Student: This site on a gammaproteobacterial lipase mixes charged aspartates and arginines with exposed leucine, valine and alanine. How does an antibody Fv satisfy both kinds of surface? I number sequentially along each chain, with HC and LC for heavy and light.

Target: MALEKGIAELVREFIDAGRPSSREQNIDDRRRGYLASTVLAGEQEKRVQVEDIELDGMAFRVVSPLNASGALPAIIYYHGGCFISGGFATHDHQLRQLAYHSGCRVIAVQYRLAPEHTFPAAHDDAERGALIIHRRAEQLGIDASRITLAGDSAGGHLALVTALRLKTAQAWQPAQLVLIYPMLDATASMKSYIDNGKDYIITEDYPAQRL

Starting binder: VH: QVQLQQSGPGLVKPSGTLSLTCAVSGASISGGYEWSWVRQSPGRGLEWIGGILDSGSSYYSPSLKSRVTMSVDQPKNQFSLHLTSVTAADTAVYYCARLSYGEGYWGQGTLVTVSS VL: DIQLTQSPSSLSVSVGDRVTITCRASQAISRYLAWYQQKPGKAPKLLLYAASNLASGVPSRFSGSGSGTDFTLTISSLQPEDFATYYCQHLFYNFFFGGGTKVEIK

The predicted pose of the binder on its target:
């Protein structure tokens, strides 16, 4: 997985370039700032049901359209945040919008973050989360034949890598991928984030023939 | 559906430690939120005490920083406040809250009286 | 540290009056400001966030404006249930509150 190795090298370089205690404090402040900035995301969509659950040792946020009946199509969602930040809280507005406008049951995966959990922890959790959700589709009220993998930035990278891992393992296959500014050149994007110390949307060159 | 339920003693002796716990239901405490404590002295305004991330990193009001600590108990889905060396000036209604997204989830409030 | 100064500290008003409350931040805070209503013996209730966004279930007679350092809360036509104390709050890092504005019956 050349793409996954590129991200591992960036995270290692970030960790190795500074003092661990300074970097840890700076990371927490960046995480707090990212969370605080979400207050400007606009009005929260209320016409959905939100439930936090744990399945097989992993945490998920399930966002469902109101008045759903029967098995729904599903979107497995991986949040952005450069693999070092983000979570249910930073992406709640986006998850609610997605569930409301798509009519799908949206299931966000809580994957482990760097620097506490280095590569390949996030990638392994993304794959494990997808396997759990598919295996428990009946329990989750989803149609296992109509699952989309989606994500933004680092989460878009995880969605793509998860699709590739599932294909290689000859497991189940997603019905489609939705990649929102995915991190496909993690070396350049991660280094820019580290050097500037800012949260921002990372624009990636995504080859048109890749899917 | 997010609910915050407070617990802890309502009477503390001077120079003792005020300790309160907030149990969270309807959301995971480890979902990346900041969890806050706020107090209100009788006849006075609201005072933010501090907040804690699910990582355990905490941020305290400068006026209380030397006497306050907070903690998260992820398995119990709870977070706690400890305020040391209390005086009568610390008599207040104490609230836990989740405020990080401009949200208004508040605990029921606990009147803590500091009295000999 | 960000300090929030509310004015006035109290108002004596009648039902139907237009009420304006101001909050001034000691330095620019963009739109990171919330407004709360509090009635005696109750927890604060969120009215507005991000300076101007109405919280769920809040009547449209409440509105907010401002960015940077100067913010206002307006009640277009005061109702009997609007007699309360109002607080502004900074929404970024340290969640400091203003001193409050008590809105009382004339």
């Amino acid at each position: 997985m050349a793409l996954e190795k590129g991200i591992a090298e960036l995270v290692r370089e970030f960790i190795d370039a500074g003092r661990p205690s300074s970097r840890e404090q700076n990371i927490d402040d960046r995480r707090r700032g990212y969370l605080a900035s979400t207050v400007l995301a606009g009005e929260q969509e209320k016409r959905v049901q939100v439930e936090d659950i744990e399945l097989d040792g992993m945490a998920f946020r399930v966002v469902s359209p109101l008045n759903a009946s029967g098995a729904l199509p599903a979107i497995i969602y991986y949040h952005g945040g450069c693999f070092i930040s983000g979570g249910f809280a930073t992406h709640d507005h986006q998850l609610r919008q997605l569930a409301y406008h798509s009519g799908c049951r949206v299931i966000a995966v809580q994957y482990r973050l760097a620097p506490e959990h280095t590569f390949p922890a996030a990638h392994d959790d993304a794959e494990r989360g997808a396997l759990i959700i598919h295996r428990r589709a009946e329990q989750l009220g989803i149609d296992a034949s109509r699952i989309t993998l989606a994500g933004d930035s680092a989460g878009g990278h995880l969605a793509l890598v998860t699709a590739l891992r599932l294909k290689t393992a000859q497991a189940w296959q997603p019905a489609q991928l939705v990649l929102i500014y995915p991190m496909l050149d993690a070396t350049a994007s991660m280094k820019s984030y580290i050097d500037n110390g800012k949260d921002y949307i990372i624009t990636e060159d995504y080859p048109a023939q890749r899917l | 559906q997010v609910q915050l339920q407070q617990s802890g003693p309502g009477l503390v002796k001077p120079s003792g430690t005020l300790s309160l716990t907030c149990a969270v239901s309807g959301a995971s405490i480890s979902g990346g939120y900041e969890w806050s404590w706020v107090r209100q002295s009788p006849g006075r305004g609201l005072e933010w005490i501090g907040g804690i991330l699910d990582s355990g990193s905490s941020y305290y009001s400068p006026s209380l920083k030397s006497r306050v600590t907070m903690s998260v108990d992820q398995p119990k889905n709870q977070f706690s406040l400890h305020l040391t060396s209390v005086t009568a000036a610390d008599t207040a209604v104490y609230y836990c809250a989740r405020l990080s997204y401009g949200e208004g989830y508040w605990g029921q409030g606990t009147l803590v009286t500091v009295s000999s | 540290d960000i300090q929030l100064t509310q004015s006035p500290s109290s108002l004596s008003v009648s039902v139907g009056d237009r009420v304006t409350i101001t909050c001034r931040a000691s330095q620019a805070i963009s739109r990171y400001l919330a407004w709360y209503q509090q009635k005696p013996g109750k927890a604060p209730k969120l009215l507005l966030y991000a300076a101007s966004n109405l919280a769920s279930g809040v009547p449209s007679r409440f509105s907010g404006s401002g960015s940077g350092t100067d913010f206002t809360l307006t009640i277009s036509s005061l109702q009997p249930e609007d007699f309360a104390t109002y607080y502004c709050q900074h929404l970024f890092y340290n969640f400091f509150f203003g001193g409050g504005t008590k809105v009382e019956i004339k």

Tutor: Buried charges need polar partners, while nonpolar patches need a close fit. Every structure and binding outcome here is a computer prediction, not a measurement. Each step is compared with the parent, the best design so far.

Student: Does HC Y33H make the binder stick better?

Tutor: No, predicted binding is far worse. HC Tyr33 hydrogen-bonds to target Arg61 and lies against it and Ala89. Histidine may be too short to do both, though the variant cannot be placed reliably.

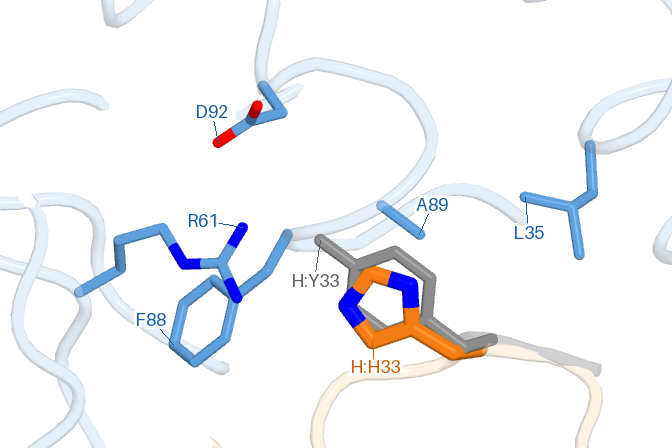
HC Y33H overlaid on the parent's pose near target Arg61 and Ala89, with the old side chain gray, the new orange and the target blue. Dashes in these pictures mark polar contacts in a single prediction; some don't hold up in repeat predictions, and the text doesn't count them.

Student: Is it correct that LC F92L outperforms the parent?

Tutor: Incorrect; it is predicted to underperform badly. LC Phe92 rests on target Ala36, and leucine leaves the binding mode uncertain. This helix surface may need a broad, flat ring.

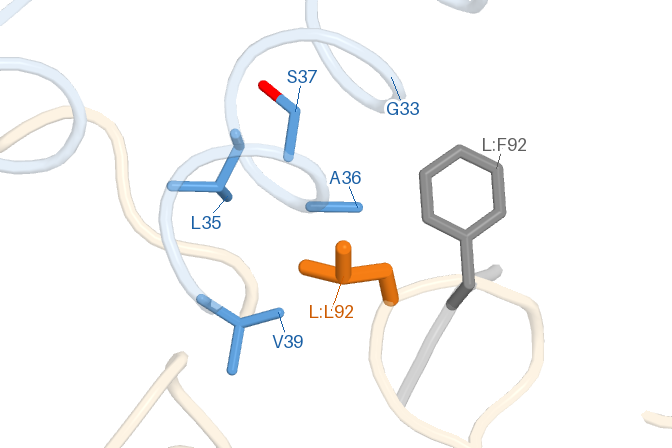
LC F92L overlaid on the parent's pose near target Ala36 and Ser37.

Student: With LC S56D, is the complex more or less stable?

Tutor: Much less stable in the model, with no dependable arrangement. LC Ser56 touches target Lys46, so aspartate looks complementary; the contacts do not explain the loss.

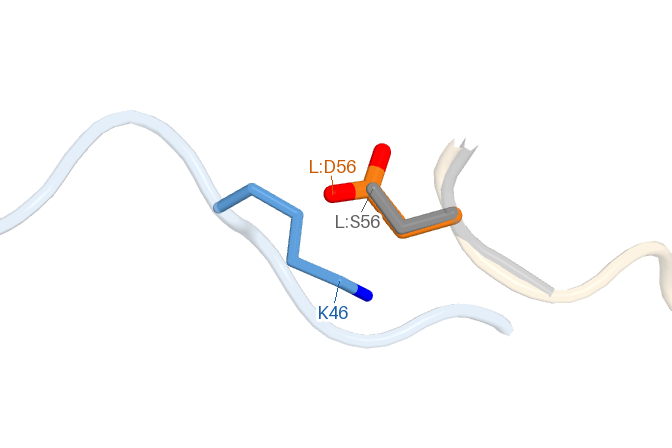
LC S56D overlaid on the parent's pose beside target Lys46.

Student: Is LC Y49G a tighter or looser binder?

Tutor: Far looser, by prediction, and its placement is unclear. LC Tyr49, a framework residue, hydrogen-bonds to the backbone of target Gln44. Glycine cannot offer that bond and probably leaves a gap.

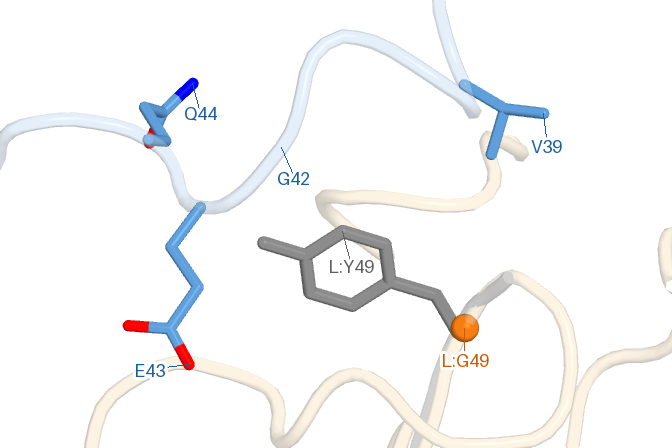
LC Y49G overlaid on the parent's pose near target Glu43 and Gln44.

Student: What is the outcome of LC N94L?

Tutor: A predicted reduction. Both side chains only graze target Arg32. LC Leu91 gains contact with target Val39, but LC Tyr93 loses its packing against Arg32, and HC Ser28 its backbone bond to target Asp52. The harm may be indirect.

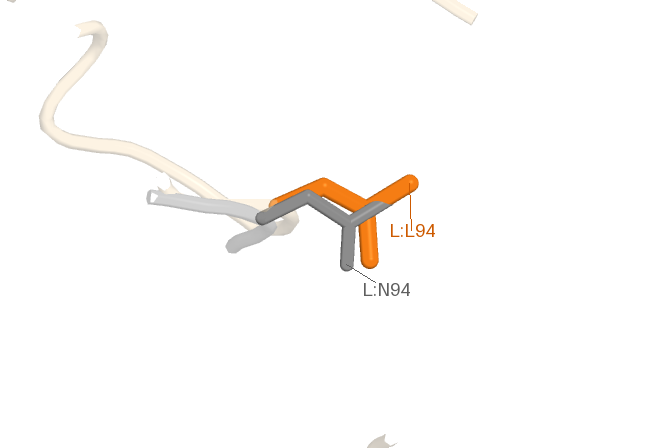
LC N94L, with the parent overlaid on the new pose and no target residue near enough to draw.

Student: Does HC Y33K + HC Y59D + LC L54R + LC Y93L improve or spoil binding?

Tutor: It spoils predicted binding severely, leaving no trustworthy pose. Three tyrosines go: HC Tyr33 at target Arg61, HC Tyr59 at Asp29 and Arg32, and LC Tyr93 at Arg32. LC Leu54 only brushes target Glu43. Repulsion from the new lysine or aspartate is plausible, but no single change can be blamed.

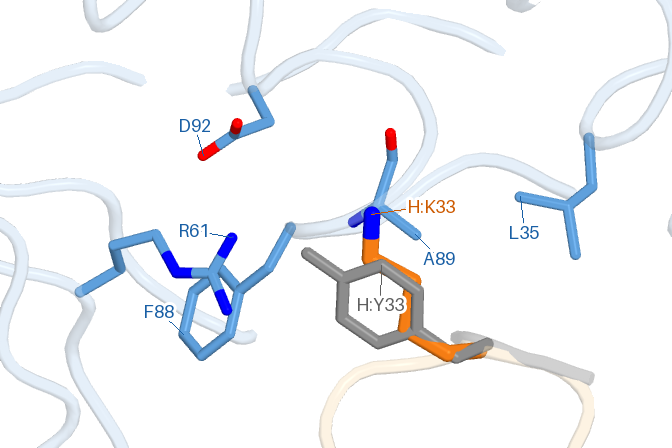
HC Y33K overlaid on the parent's pose near target Arg61 and Ala89.

Student: Does HC Y101S strengthen binding?

Tutor: Yes, predicted binding improves, and this becomes the parent. HC Tyr101 lies against target Thr38 and Val39, whereas serine hardly reaches Val39. Meanwhile HC Leu53 gains contact with target Arg32, and LC Phe92 with Ser37. Perhaps the ring keeps other loops from settling.

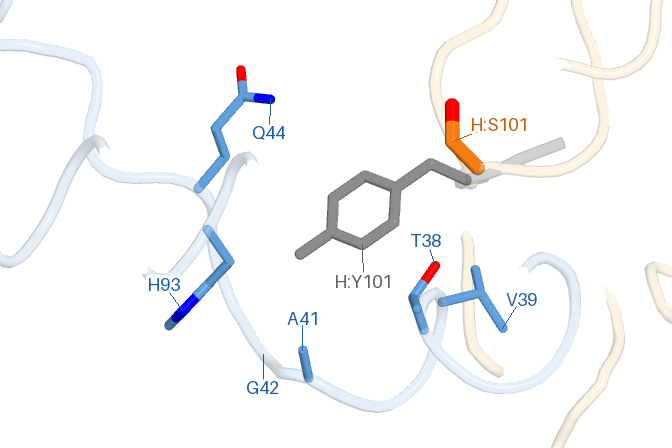
HC Y101S near target Thr38 and Val39.

Student: Does HC Y33D + HC L53R + HC Y59K + LC N94D outperform that parent?

Tutor: No, it is predicted to fall far short, without a credible pose. In the parent, HC Tyr33 bonds to target Arg61, HC Leu53 covers Asp28 and Arg32, HC Tyr59 bonds to Asp28 and Asp29, and LC Asn94 bonds to Arg32. Burying four new charges could be costly, but their effects are inseparable.

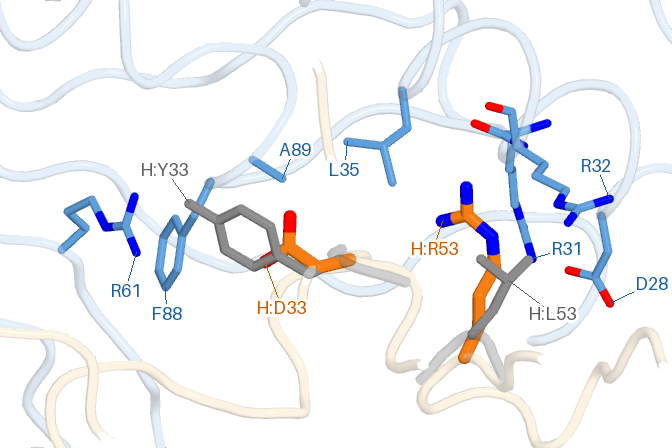
HC L53R and HC Y33D overlaid on the parent's pose near target Asp28, Arg32 and Arg61.

Student: Would LC Y93N stabilize or destabilize the complex?

Tutor: The model makes it much less stable. LC Tyr93 covers target Arg32 and Gly33; asparagine offers only a backbone bond to Arg32. HC Leu53 also loses contact with target Asp28 and Arg32, suggesting the ring supports neighboring contacts.

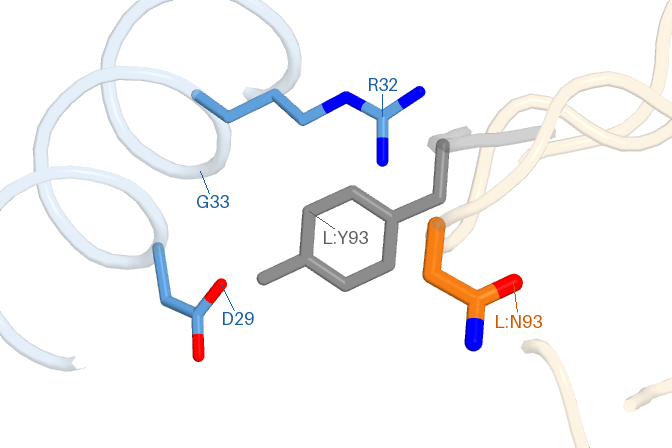
LC Y93N near target Asp29, Arg32 and Gly33.

Student: Is HC Y59G tighter or looser?

Tutor: Tighter, as predicted, so it is carried forward. Glycine gives up tyrosine's hydrogen bonds to target Asp28 and Asp29 and scarcely meets Arg32. Some contacts elsewhere go too, but HC Leu53 and Ser57 now reach target Arg31, the serine with a hydrogen bond. Removing bulk may let this loop sit better.

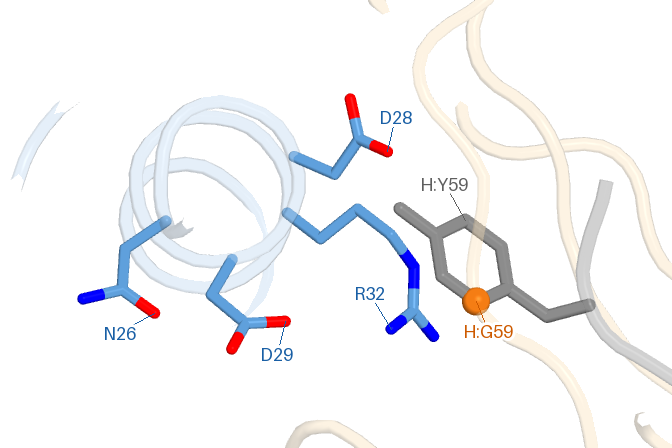
HC Y59G near target Asp28, Asp29 and Arg32.

Student: What comes of HC S58T?

Tutor: No meaningful predicted shift, so the parent stays. Both residues merely skim target Asp28 and Arg32, so the added methyl presumably has little to engage.

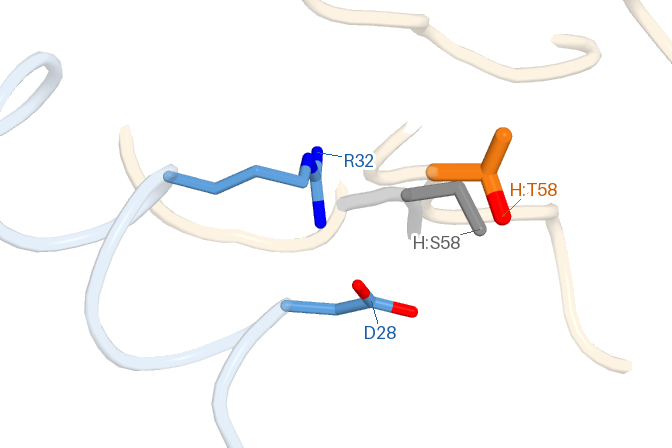
HC S58T near target Asp28 and Arg32.

Student: Does HC S30T + HC S57I + LC Y32F + LC A50T help or hurt?

Tutor: It hurts predicted binding greatly. The pose shifts, taking LC residue 32 from target Ser37 and Val39 toward Glu13 and Ala17. HC Ile57 lacks serine's bonds to target Asp28 and Arg31, and HC Tyr33 loses its bond to Arg61. Both threonines contribute little contact. No one change is isolated as the cause.

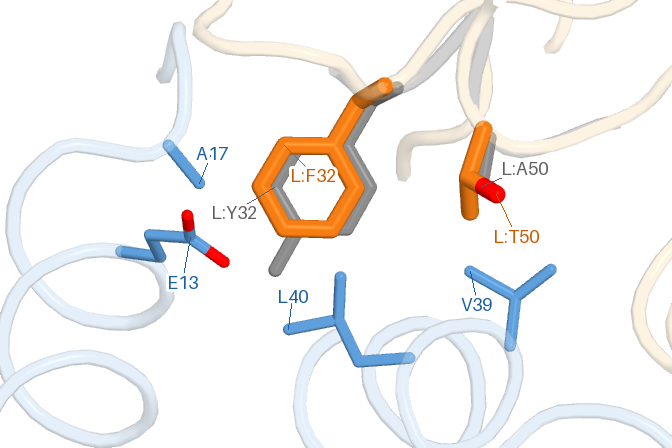
LC Y32F and LC A50T near target Glu13, Ala17 and Leu40, with the parent overlaid on the new pose.

Student: Does HC S57L make it stick better?

Tutor: No, the predicted binding is much worse. Leucine still touches target Asp28 but cannot hydrogen-bond to it or Arg31. These charges seem to prefer a small polar partner.

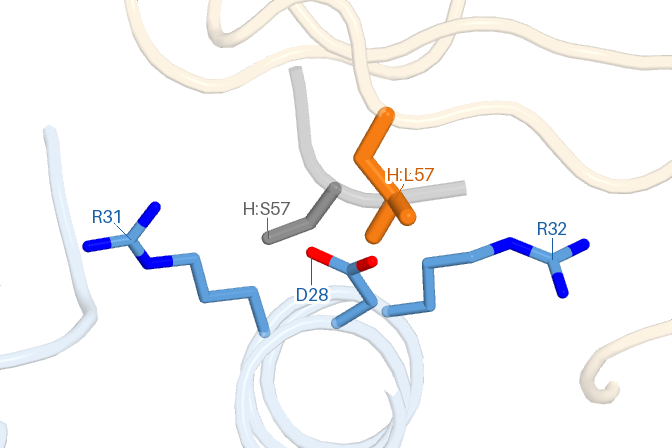
HC S57L near target Asp28 and Arg31.

Student: Is it correct that LC Y32I beats the parent?

Tutor: Incorrect; predicted performance is on par, and tyrosine stays. Isoleucine preserves the contacts with target Ser37, Val39 and Leu40 and adds Ala36, though LC Phe92 loses Ser37. Nonpolar bulk seems sufficient here.

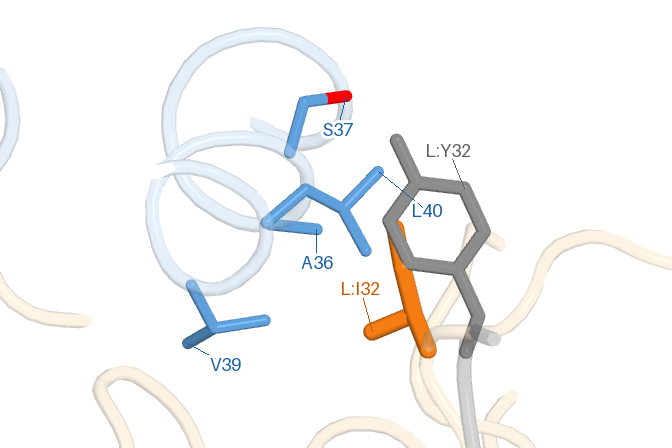
LC Y32I near target Ala36, Ser37, Val39 and Leu40.

Student: With HC S30G + HC S58T + HC S101L + LC L91M, is the complex more or less stable?

Tutor: More stable in the model, and all four enter the parent. HC Leu101 trades serine's hydrogen bond to target Thr38, present in the parent, for nonpolar contact with Leu35 and Ala89. LC Met91 touches target Val39 as leucine does, HC Gly30 drops a faint contact with Gln110, and HC Thr58 stays peripheral. Leucine may fill space better than serine or tyrosine, but the credit belongs to the set.

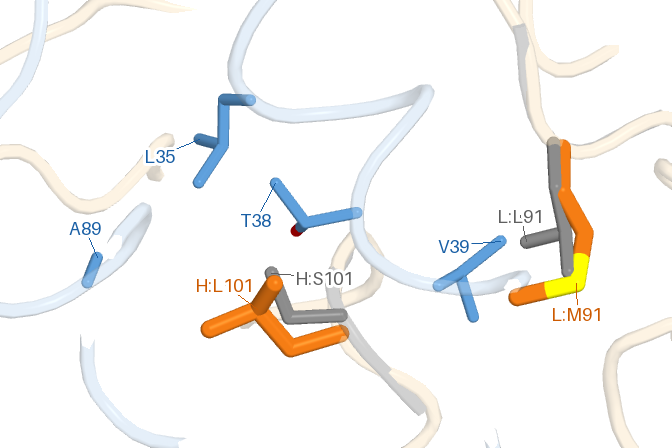
HC S101L and LC L91M near target Leu35, Val39 and Ala89.

Student: Is LC Y32S tighter or looser?

Tutor: Much looser, by prediction. Serine loses target Ser37 and Val39 and only brushes Leu40. Since isoleucine is tolerated, lost nonpolar coverage is the likely reason.

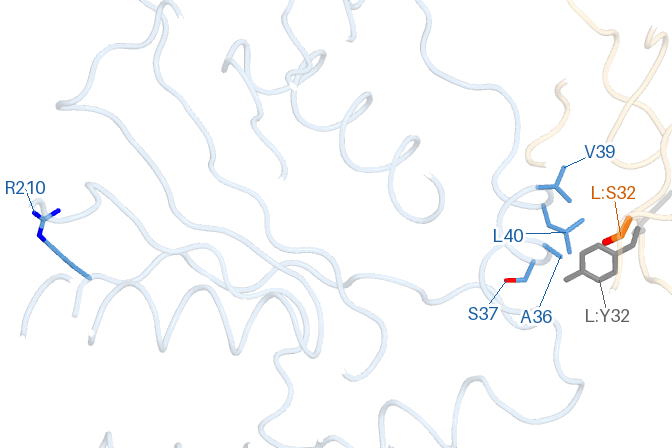
LC Y32S near target Ser37, Val39 and Leu40.

Student: What is the outcome of HC S57P?

Tutor: A predicted reduction. Proline touches target Asp28 and Arg31 but forfeits serine's hydrogen bonds to both. As with leucine, contact alone apparently cannot replace the hydroxyl.

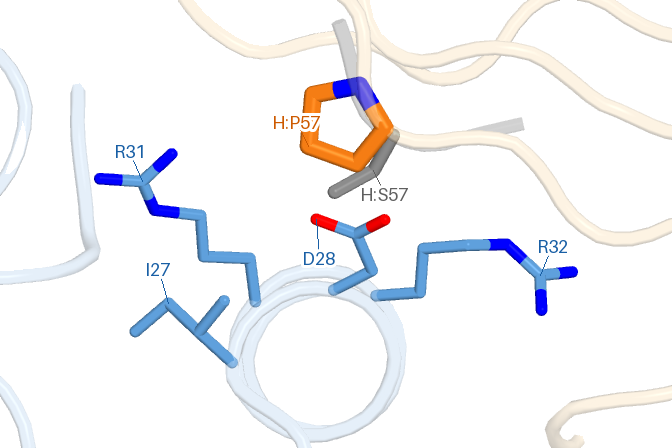
HC S57P near target Asp28 and Arg31.

Student: Which design is best overall?

Tutor: The one carrying HC S30G + HC S58T + HC Y59G + HC Y101L + LC L91M. Its predicted binding is far better than at the start, and its interface is modelled with confidence.

Final binder: VH: QVQLQQSGPGLVKPSGTLSLTCAVSGASIGGGYEWSWVRQSPGRGLEWIGGILDSGSTGYSPSLKSRVTMSVDQPKNQFSLHLTSVTAADTAVYYCARLSLGEGYWGQGTLVTVSS VL: DIQLTQSPSSLSVSVGDRVTITCRASQAISRYLAWYQQKPGKAPKLLLYAASNLASGVPSRFSGSGSGTDFTLTISSLQPEDFATYYCQHMFYNFFFGGGTKVEIK

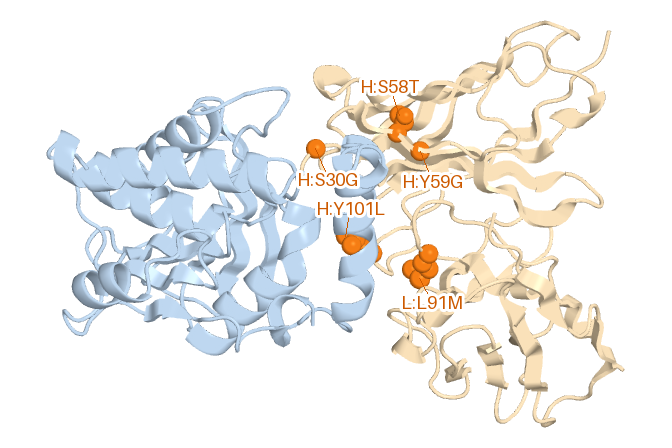
The whole final complex, target pale blue and binder pale orange, with side chains that differ from the start as orange spheres.

Student: So what does this target want?

Tutor: The predictions favor precise polar partners for its charges: HC Ser57 for target Asp28 and Arg31, and HC Tyr33 for Arg61. HC Glu34's salt bridge to target Arg32 and HC Gly31's backbone bonds to Phe88 and Ala89 also feature, though neither residue is varied.

Along the target helix, they favor rings at LC 92 and 93 and nonpolar bulk at LC 32 over Val39 and Leu40, with LC Tyr49 retained nearby. They prefer glycine to tyrosine at HC 59, and serine or, within its set of changes, leucine to tyrosine at HC 101. They disfavor nonpolar replacements at HC 57, small polar ones at LC 32 or 93, and adding charges merely because an opposite charge lies close.